# Nanobody swaps against a putative Se/S carrier protein-like domain

The target is the putative Se/S carrier protein-like domain-containing protein from Eubacteriales.

Target sequence: MAEKLLGYVLFPNHTEAMRLYEVMKAQGVRCTLAPTPRECSVCCGVSLRLEDVADLDAARAAAEAHGIAIENIQSLPAPTHHTW

Starting nanobody, numbered sequentially along the chain: QVQLVESGGGMVQPGGSLRLSCAASGFTFSDHSMSWVRRAPGKGPEWVSYINKNGNIILYADSVKGRFTISRDNAKNTLYLQMNSLKPEDTALYYCARGFSLDPSDSYWGQGTQVTVSS

Structure prediction before any mutation:
Amino acid sequence: MAEKLLGYVLFPNHTEAMRLYEVMKAQGVRCTLAPTPRECSVCCGVSLRLEDVADLDAARAAAEAHGIAIENIQSLPAPTHHTW
Amino acid sequence: QVQLVESGGGMVQPGGSLRLSCAASGFTFSDHSMSWVRRAPGKGPEWVSYINKNGNIILYADSVKGRFTISRDNAKNTLYLQMNSLKPEDTALYYCARGFSLDPSDSYWGQGTQVTVSS
């Protein structure tokens, strides 16, 4: 059974999520804004989802370069064939 | 054992150039992103530049954009930093690191190479 991992960057607010999303899209990284995948009392409900977990390091570097606040980073299994 | 060995540091006058190298061994270099991090005297670590495994994503700190160029040669297991138009503010111990982290416990760092820019 294959387990593809996706990368998630969690943020203290929506503005930081949008900032990092725009930077990462401009770099050509495959990513999207997605619901925060787990409860996080200090996180907003929007996260940045990276298709390739190897790009989490690029996300950290971009956040550092632009002074973008992040709350946490996680790797989680991709949703399987559920379309509901 | 993962080893990263930096070289190419030295003393230069403002406006000068240096090329740093980082020789990697003990892991599959081409599978990993790499960073340059520096520590100025009395300061904490400062990220300088990042390159992903394929070399198609490259990022720089604002303080070095346009002056520094990161590159890698995966066939030679070597990471490079070309530093032009050096300023006294660039004086630091320069480390290469596997991946990205400002915390040495989260990644592998070399021992560093000293760059000193002074008149």

All structures and binding effects here are computed, and confirming them would take experiments.

## Candidate 1: Asp106Leu and Ser107Tyr

Both swaps put larger, more hydrophobic side chains in the binder's CDR3, where neither Asp106 nor Ser107 consistently touches the target. The candidate is predicted to bind worse. The model cannot place it reliably, and the contacts do not explain the loss.

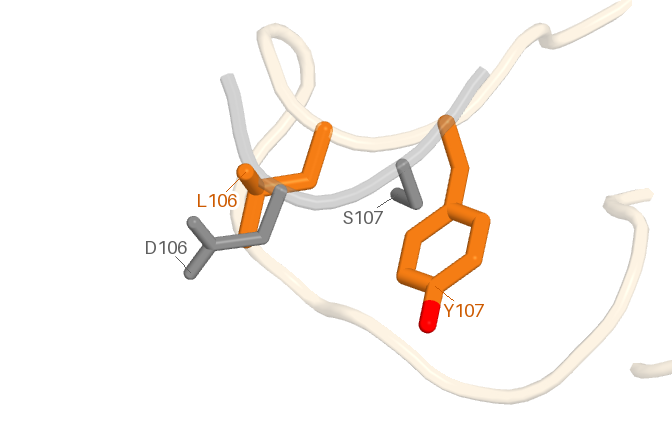
Asp106Leu and Ser107Tyr, with old side chains gray and new ones orange; target residues, blue in the close-ups, are too distant to appear here. Each close-up shows one of several predicted models, with close polar atoms joined by dashes; some don't hold up in repeat predictions, and the text doesn't count them.

## Candidate 2: Tyr50Phe and Gly99Glu

Tyr50 in CDR2 lies against the target's helical Asp57, Ala58 and Ala61 and hydrogen-bonds to the Ala58 backbone. Gly99 in CDR3 only grazes target Asp57. With both swapped, the modelled interaction gets much weaker, and no dependable pose emerges. Glutamate may repel Asp57, though this pair alone cannot separate that from the loss of tyrosine's hydroxyl.

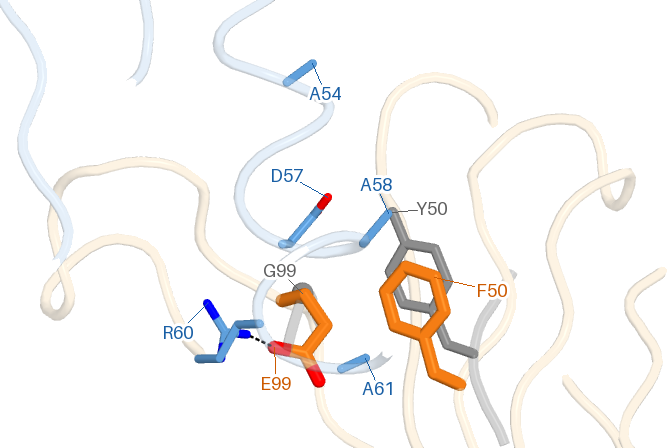
Tyr50Phe and Gly99Glu with target Ala54, Asp57, Ala58, Arg60 and Ala61.

## Candidate 3: Tyr50Trp

A larger indole replaces the phenol ring resting on target Asp57, Ala58 and Ala61. By the model, this nanobody is far less likely to bind. It has no convincing placement, which suggests that the interface, with its present neighbouring residues, does not accommodate the larger ring well.

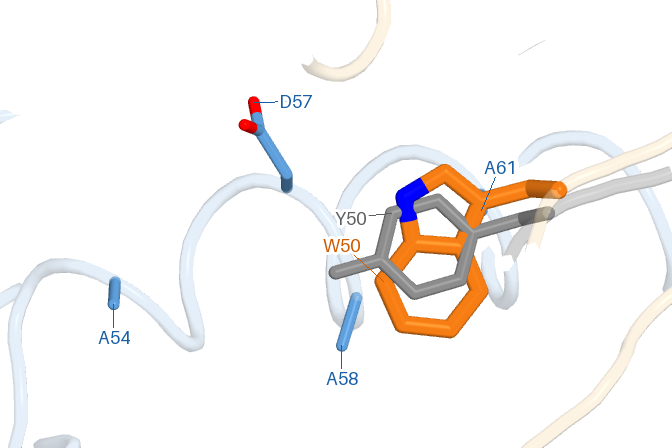
Tyr50Trp beside target Ala54, Asp57, Ala58 and Ala61.

## Candidate 4: Tyr50Phe

This swap removes only the hydroxyl of Tyr50, the residue that hydrogen-bonds to the target's Ala58 backbone. The candidate is predicted to bind better and becomes the parent sequence.

Phe50 still covers target Asp57, Ala58 and Ala61 without that bond. Burying a hydroxyl beside two alanines may cost more than the bond repays. The result also points to Gly99Glu as the damaging swap in candidate 2.

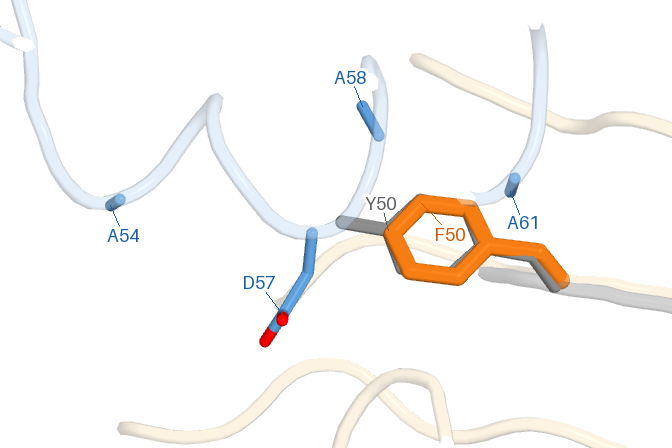
Tyr50Phe beside target Ala54, Asp57, Ala58 and Ala61.

## Candidate 5: Ser33Tyr and Phe100Asp

Ser33 in CDR1 hydrogen-bonds to target Asp57, while Phe100 in CDR3 stretches across target Asp57, Arg60, Ala61 and Glu64. Replacing both is far inferior by the score and leaves the pose uncertain. Aspartate puts a negative charge near two target acids, and tyrosine may crowd the serine's site. Either could be responsible.

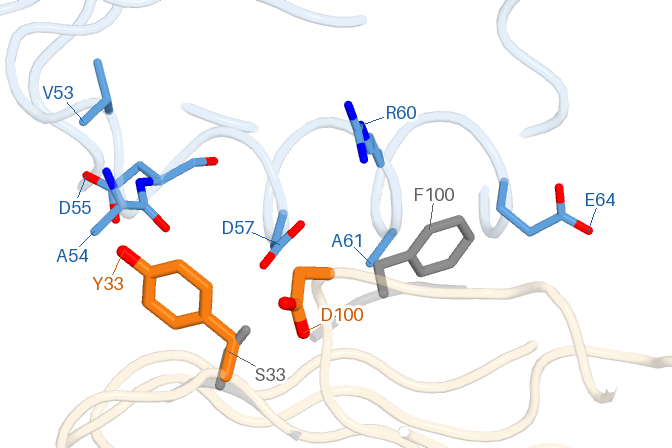
Ser33Tyr and Phe100Asp overlaid on the earlier pose, with target residues including Asp57, Arg60, Ala61 and Glu64.

## Candidate 6: Phe100Glu and Leu102His

Phe100 gives up its ring along the target helix, and binder Leu102, which just brushes target Glu64, becomes histidine. Predicted binding is much worse, with no reliable complex. Losing the ring and adding charge near target Asp57 and Glu64 is a plausible cause, but His102 may contribute.

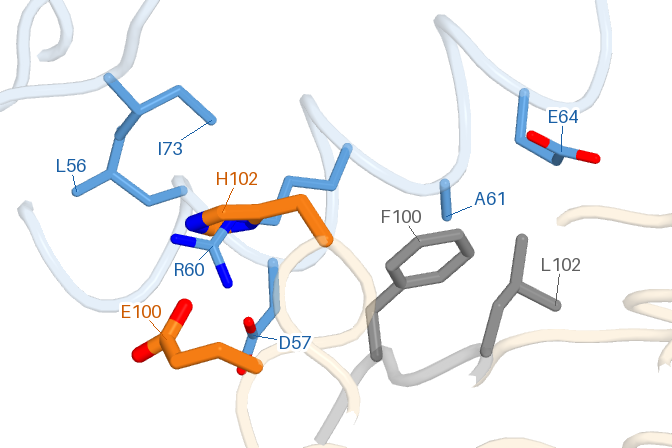
Phe100Glu and Leu102His overlaid on the earlier pose, with target residues including Asp57, Arg60 and Glu64.

## Candidate 7: Gly99His

Histidine adds a ring where Gly99 has only marginal contact with target Asp57. The modelled interaction weakens sharply. No trustworthy pose is available to inspect, but a rigid ring close to the backbone may be hard to fit at this point in CDR3.

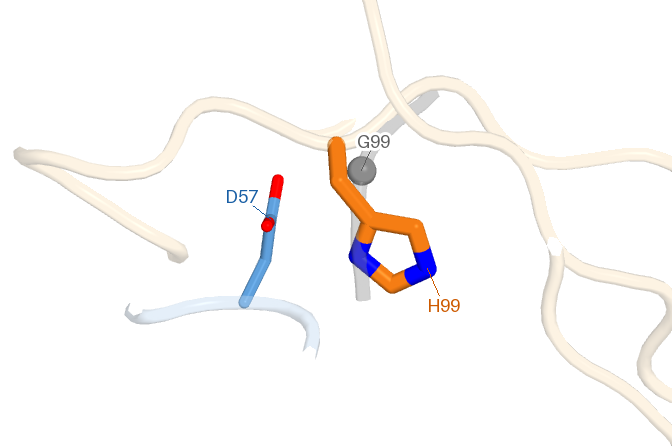
Gly99His next to target Asp57.

## Candidate 8: Phe50Trp and Phe100Asp

Both binder phenylalanines touch target Asp57 and Ala61, with Phe50 also reaching Ala58, and Phe100 reaching Arg60 and Glu64. The double swap is much less likely to bind, by the model, which finds no clear orientation. Each new residue has already appeared in a poorly ranked candidate, so their effects cannot be separated here.

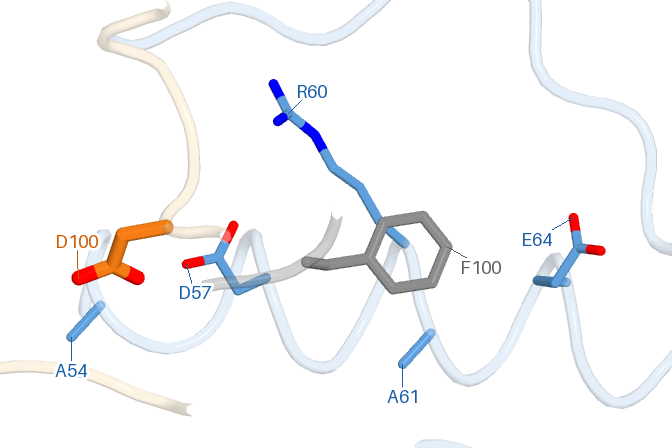
Phe100Asp overlaid on the earlier pose, with target Ala54, Asp57, Arg60, Ala61 and Glu64.

## Candidate 9: Ile57Phe

In the parent sequence, Ile57 of CDR2 sits against target Ala58. Phenylalanine here is inferior by the score. The ring keeps that contact and adds target Met24, Gln27 and Val29, so the contacts offer no obvious explanation. Touching more of the target does not guarantee a better prediction.

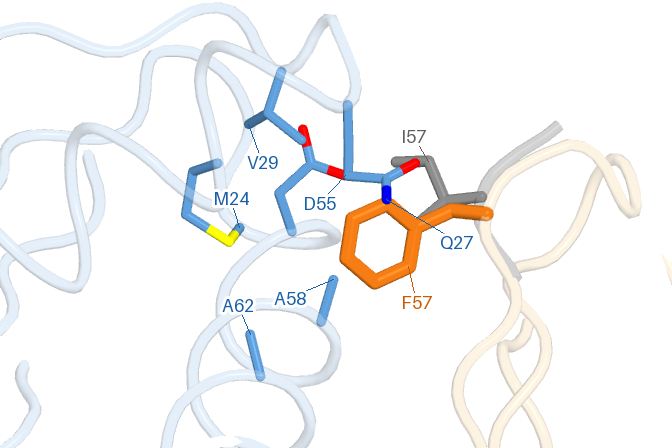
Ile57Phe among target Met24, Gln27, Val29, Asp55, Ala58 and Ala62.

## Candidate 10: Phe50Met

A flexible thioether chain replaces the ring covering target Asp57, Ala58 and Ala61. This candidate is predicted to bind far worse and cannot be positioned with confidence. Hydrophobicity alone seems insufficient; a flat, rigid face probably suits these small helical side chains better.

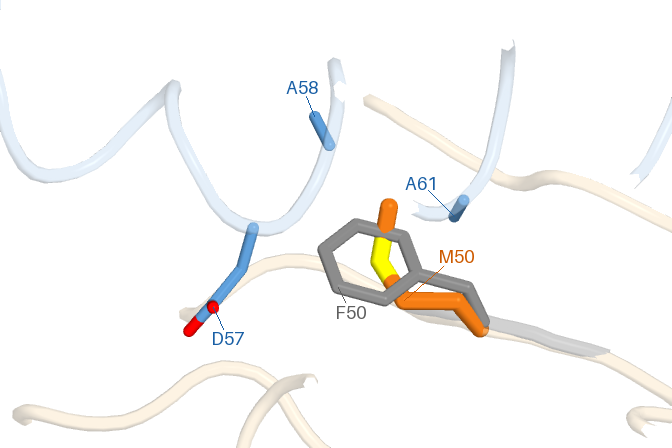
Phe50Met overlaid on the earlier pose, with target Asp57, Ala58 and Ala61.

## Candidate 11: Phe50Trp and Leu59Phe

Two CDR2 side chains grow: Phe50, lying on target Asp57, Ala58 and Ala61, and Leu59, touching target Ala61 and Ala62. The modelled interaction gets much stronger, and both swaps enter the parent sequence.

Trp50 keeps the same partners. Phe59 retains Ala61 and Ala62 and extends to target Val23, Gln27 and Ala65, bridging two helical stretches. Elsewhere, binder Ile57 now meets target Gln27, and the Phe100 backbone gains a hydrogen bond to target Asp57.

This sequence differs from candidate 3 only by Leu59Phe, so that swap makes a large difference when Trp50 is present. Its wider reach may settle the binder in a position that suits the indole. Whether Phe59 would do as well beside Phe50 is untested.

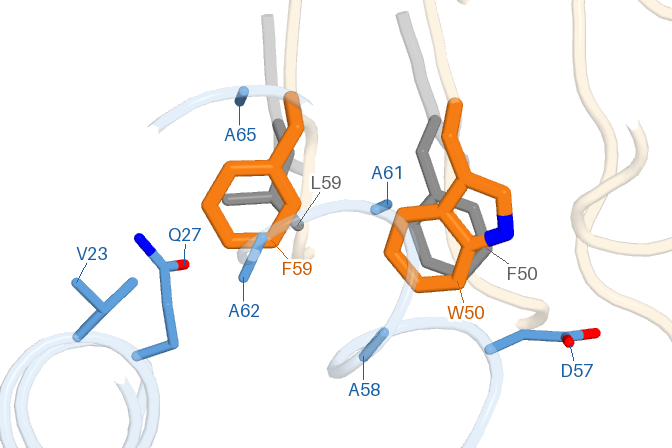
Phe50Trp and Leu59Phe with target Val23, Gln27, Asp57, Ala58, Ala61, Ala62 and Ala65.

## Candidate 12: Trp50Glu and Gly99Ser

Glutamate replaces the indole over target Asp57, Ala58 and Ala61, and serine replaces the glycine skimming Asp57. By the score, the pair is far inferior, and its pose is unresolved. An acid is probably a poor match for alanines beside an aspartate, although the serine's share is unknown.

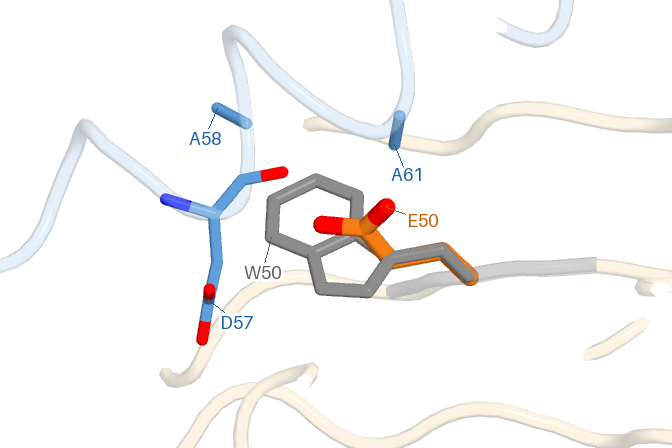
Trp50Glu overlaid on the earlier pose, with target Asp57, Ala58 and Ala61.

## Candidate 13: Phe100Leu

Phe100 spans target Asp57, Arg60, Ala61 and Glu64, with its backbone bonded to Asp57. Leucine makes binding much less likely, by the model. It keeps only Arg60 and Ala61 and loses the hydrogen bond, while binder Ile57 picks up target Ala58. The smaller side chain apparently cannot cover the same length of helix.

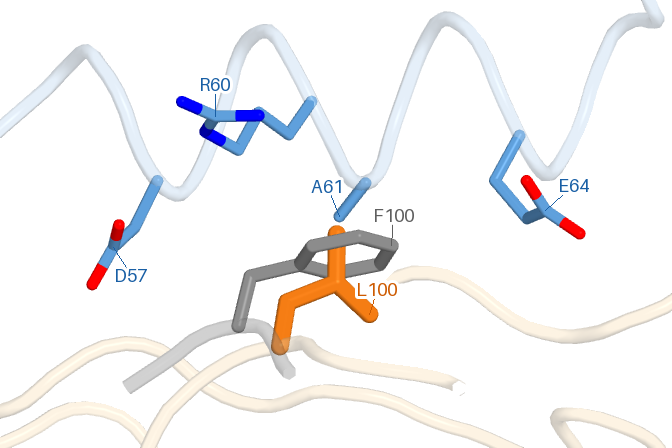
Phe100Leu against target Asp57, Arg60, Ala61 and Glu64.

## Candidate 14: His32Tyr and Phe59Leu

His32 in CDR1 has no persistent target contact, whereas Phe59 meets target Val23, Gln27, Ala61, Ala62 and Ala65. Together the swaps are predicted to bind much worse. Tyr32 makes no stable contact either, and Leu59 holds the alanines but loses Val23 and Gln27. The shorter reach is the likelier cause, consistent with candidate 3, though an indirect effect of Tyr32 remains possible.

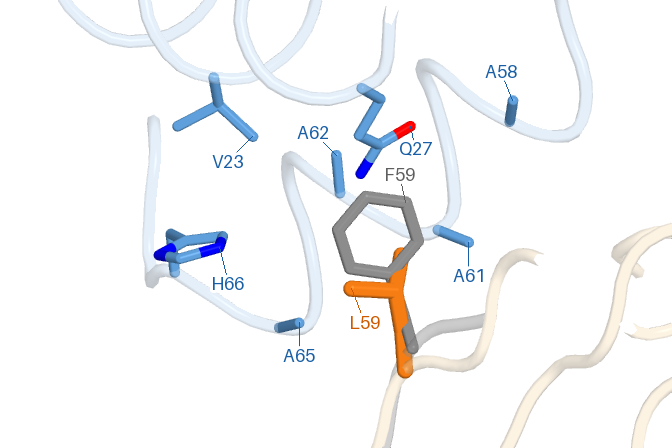
Phe59Leu with target residues including Val23, Gln27, Ala61, Ala62 and Ala65.

## Candidate 15: Phe59Met

Here the only change is to the ring linking target Val23 and Gln27 with the helical alanines. The modelled interaction becomes far weaker. Met59 reaches target Gln27, Ala61 and Ala62 but misses Val23 and Ala65, suggesting that this patch needs the breadth of a ring.

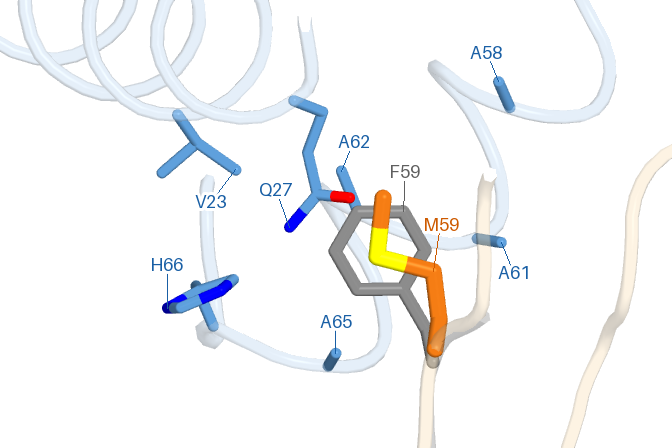
Phe59Met with target residues including Val23, Gln27, Ala61, Ala62 and Ala65.

## Candidate 16: Phe100Ile

Beta-branched isoleucine replaces the ring running from target Asp57 to Glu64. The result is greatly inferior by the score. Like leucine, Ile100 touches only target Arg60 and Ala61 and lacks the backbone bond to Asp57. Both single swaps suggest that the ring provides coverage and helps position the CDR3 backbone.

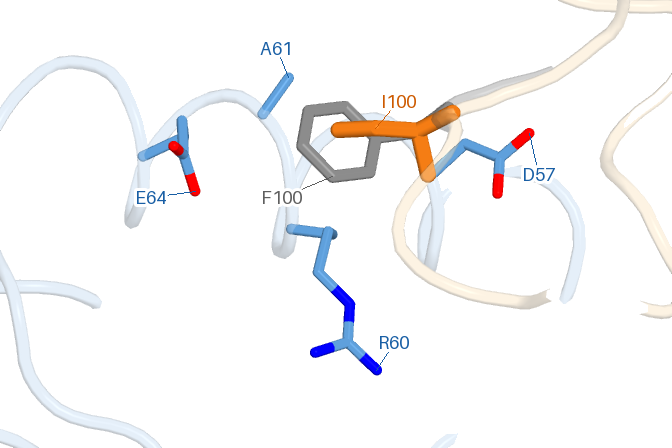
Phe100Ile against target Asp57, Arg60, Ala61 and Glu64.

## Candidate 17: Asn56Val and Ile57His

These CDR2 neighbours both meet target Gln27, Asn56 faintly and Ile57 more fully. The model rates the double swap far less likely to bind. Val56 remains peripheral, while His57 contacts target Gln27 and Val29 and hydrogen-bonds to both the side chain and backbone of Gln27. Those gains do not explain the decline; the cost of stripping water from histidine is one possibility, but neither swap is isolated.

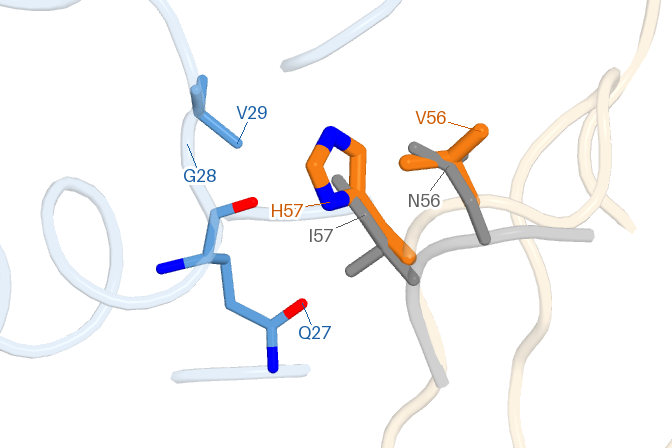
Asn56Val and Ile57His near target Gln27, Gly28 and Val29.

## Candidate 18: Asn56Arg

A long, positive side chain replaces Asn56, which lightly brushes target Gln27. Predicted binding is about the same, and the parent sequence keeps asparagine. Arg56 has no lasting target contact, so it probably points into solvent.

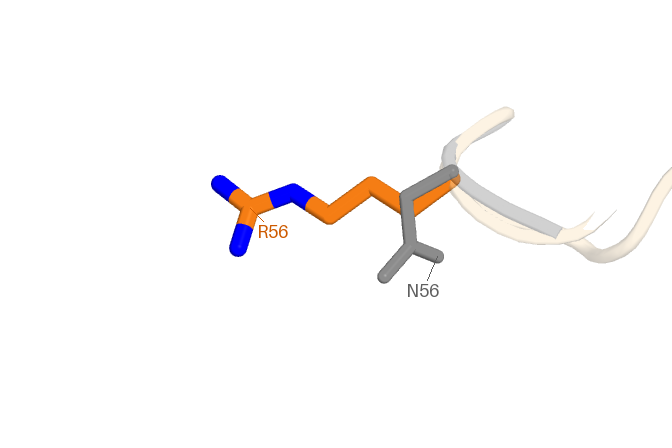
Asn56Arg, with no target residue near enough to draw.

## Candidate 19: Gly99Arg

Arginine replaces the glycine that sits just within reach of target Asp57. The modelled interaction is essentially unchanged, so the swap is not carried forward. Arg99 itself only grazes Asp57; binder Trp50 gains a hydrogen bond to that residue, while Phe100 loses its packing against it.

These shifts may cancel. Since arginine is tolerated, size alone is unlikely to explain the glutamate and histidine results. Charge, shape or their different parent sequences could matter.

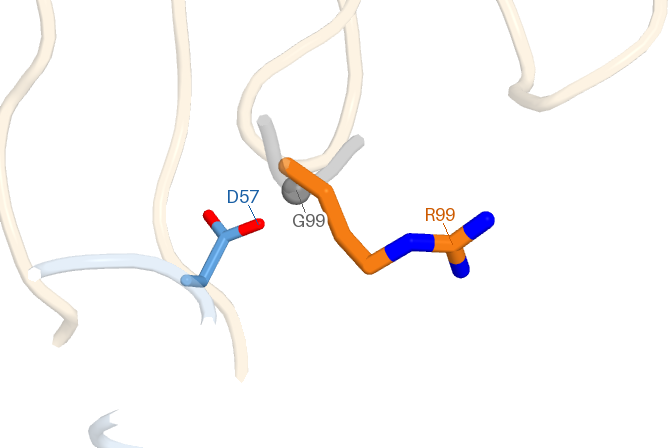
Gly99Arg next to target Asp57.

## The best design and what the target favors

Candidate 11 is the best overall. It carries Tyr50Trp and Leu59Phe relative to the start and is predicted to bind far better.

Its sequence: QVQLVESGGGMVQPGGSLRLSCAASGFTFSDHSMSWVRRAPGKGPEWVSWINKNGNIIFYADSVKGRFTISRDNAKNTLYLQMNSLKPEDTALYYCARGFSLDPSDSYWGQGTQVTVSS

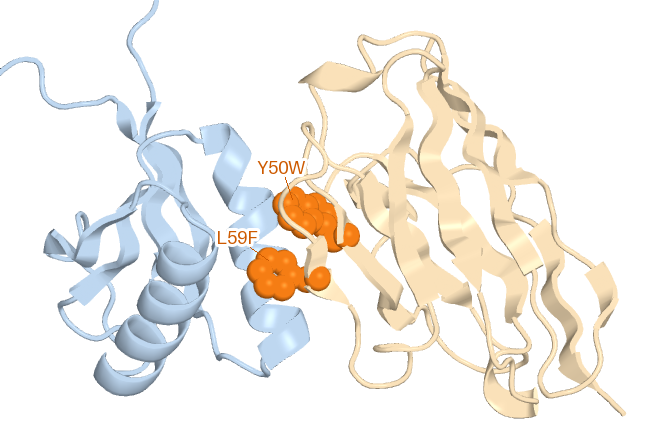
The whole final complex, with the target pale blue, the binder pale orange, and the Tyr50Trp and Leu59Phe side chains as orange spheres.

The predictions favor broad aromatic side chains over the target's alanine-rich helix. Binder position 50 covers target Asp57, Ala58 and Ala61, with phenylalanine preferred alongside Leu59 and tryptophan succeeding only alongside Phe59. Phe59 joins that helix to target Val23 and Gln27, and Phe100 lies along Asp57, Arg60, Ala61 and Glu64.

Around these rings, binder Ser33 and the Phe100 backbone hydrogen-bond to target Asp57. Binder Ile57 rests against target Gln27, and framework Trp47, which is never varied, covers target Glu64 and Ala65.

The predictions disfavor trading the rings at binder positions 50, 59 and 100 for the aliphatic side chains tried, as well as phenylalanine at 57 and histidine at 99. Every candidate adding an acid near target Asp57 also fares poorly, although all carry a second swap. Arginine at binder position 56 or 99 is tolerated without gain. Above all, the model favors keeping Trp50, Phe59 and Phe100 together, with the hydrogen bonds to target Asp57 intact.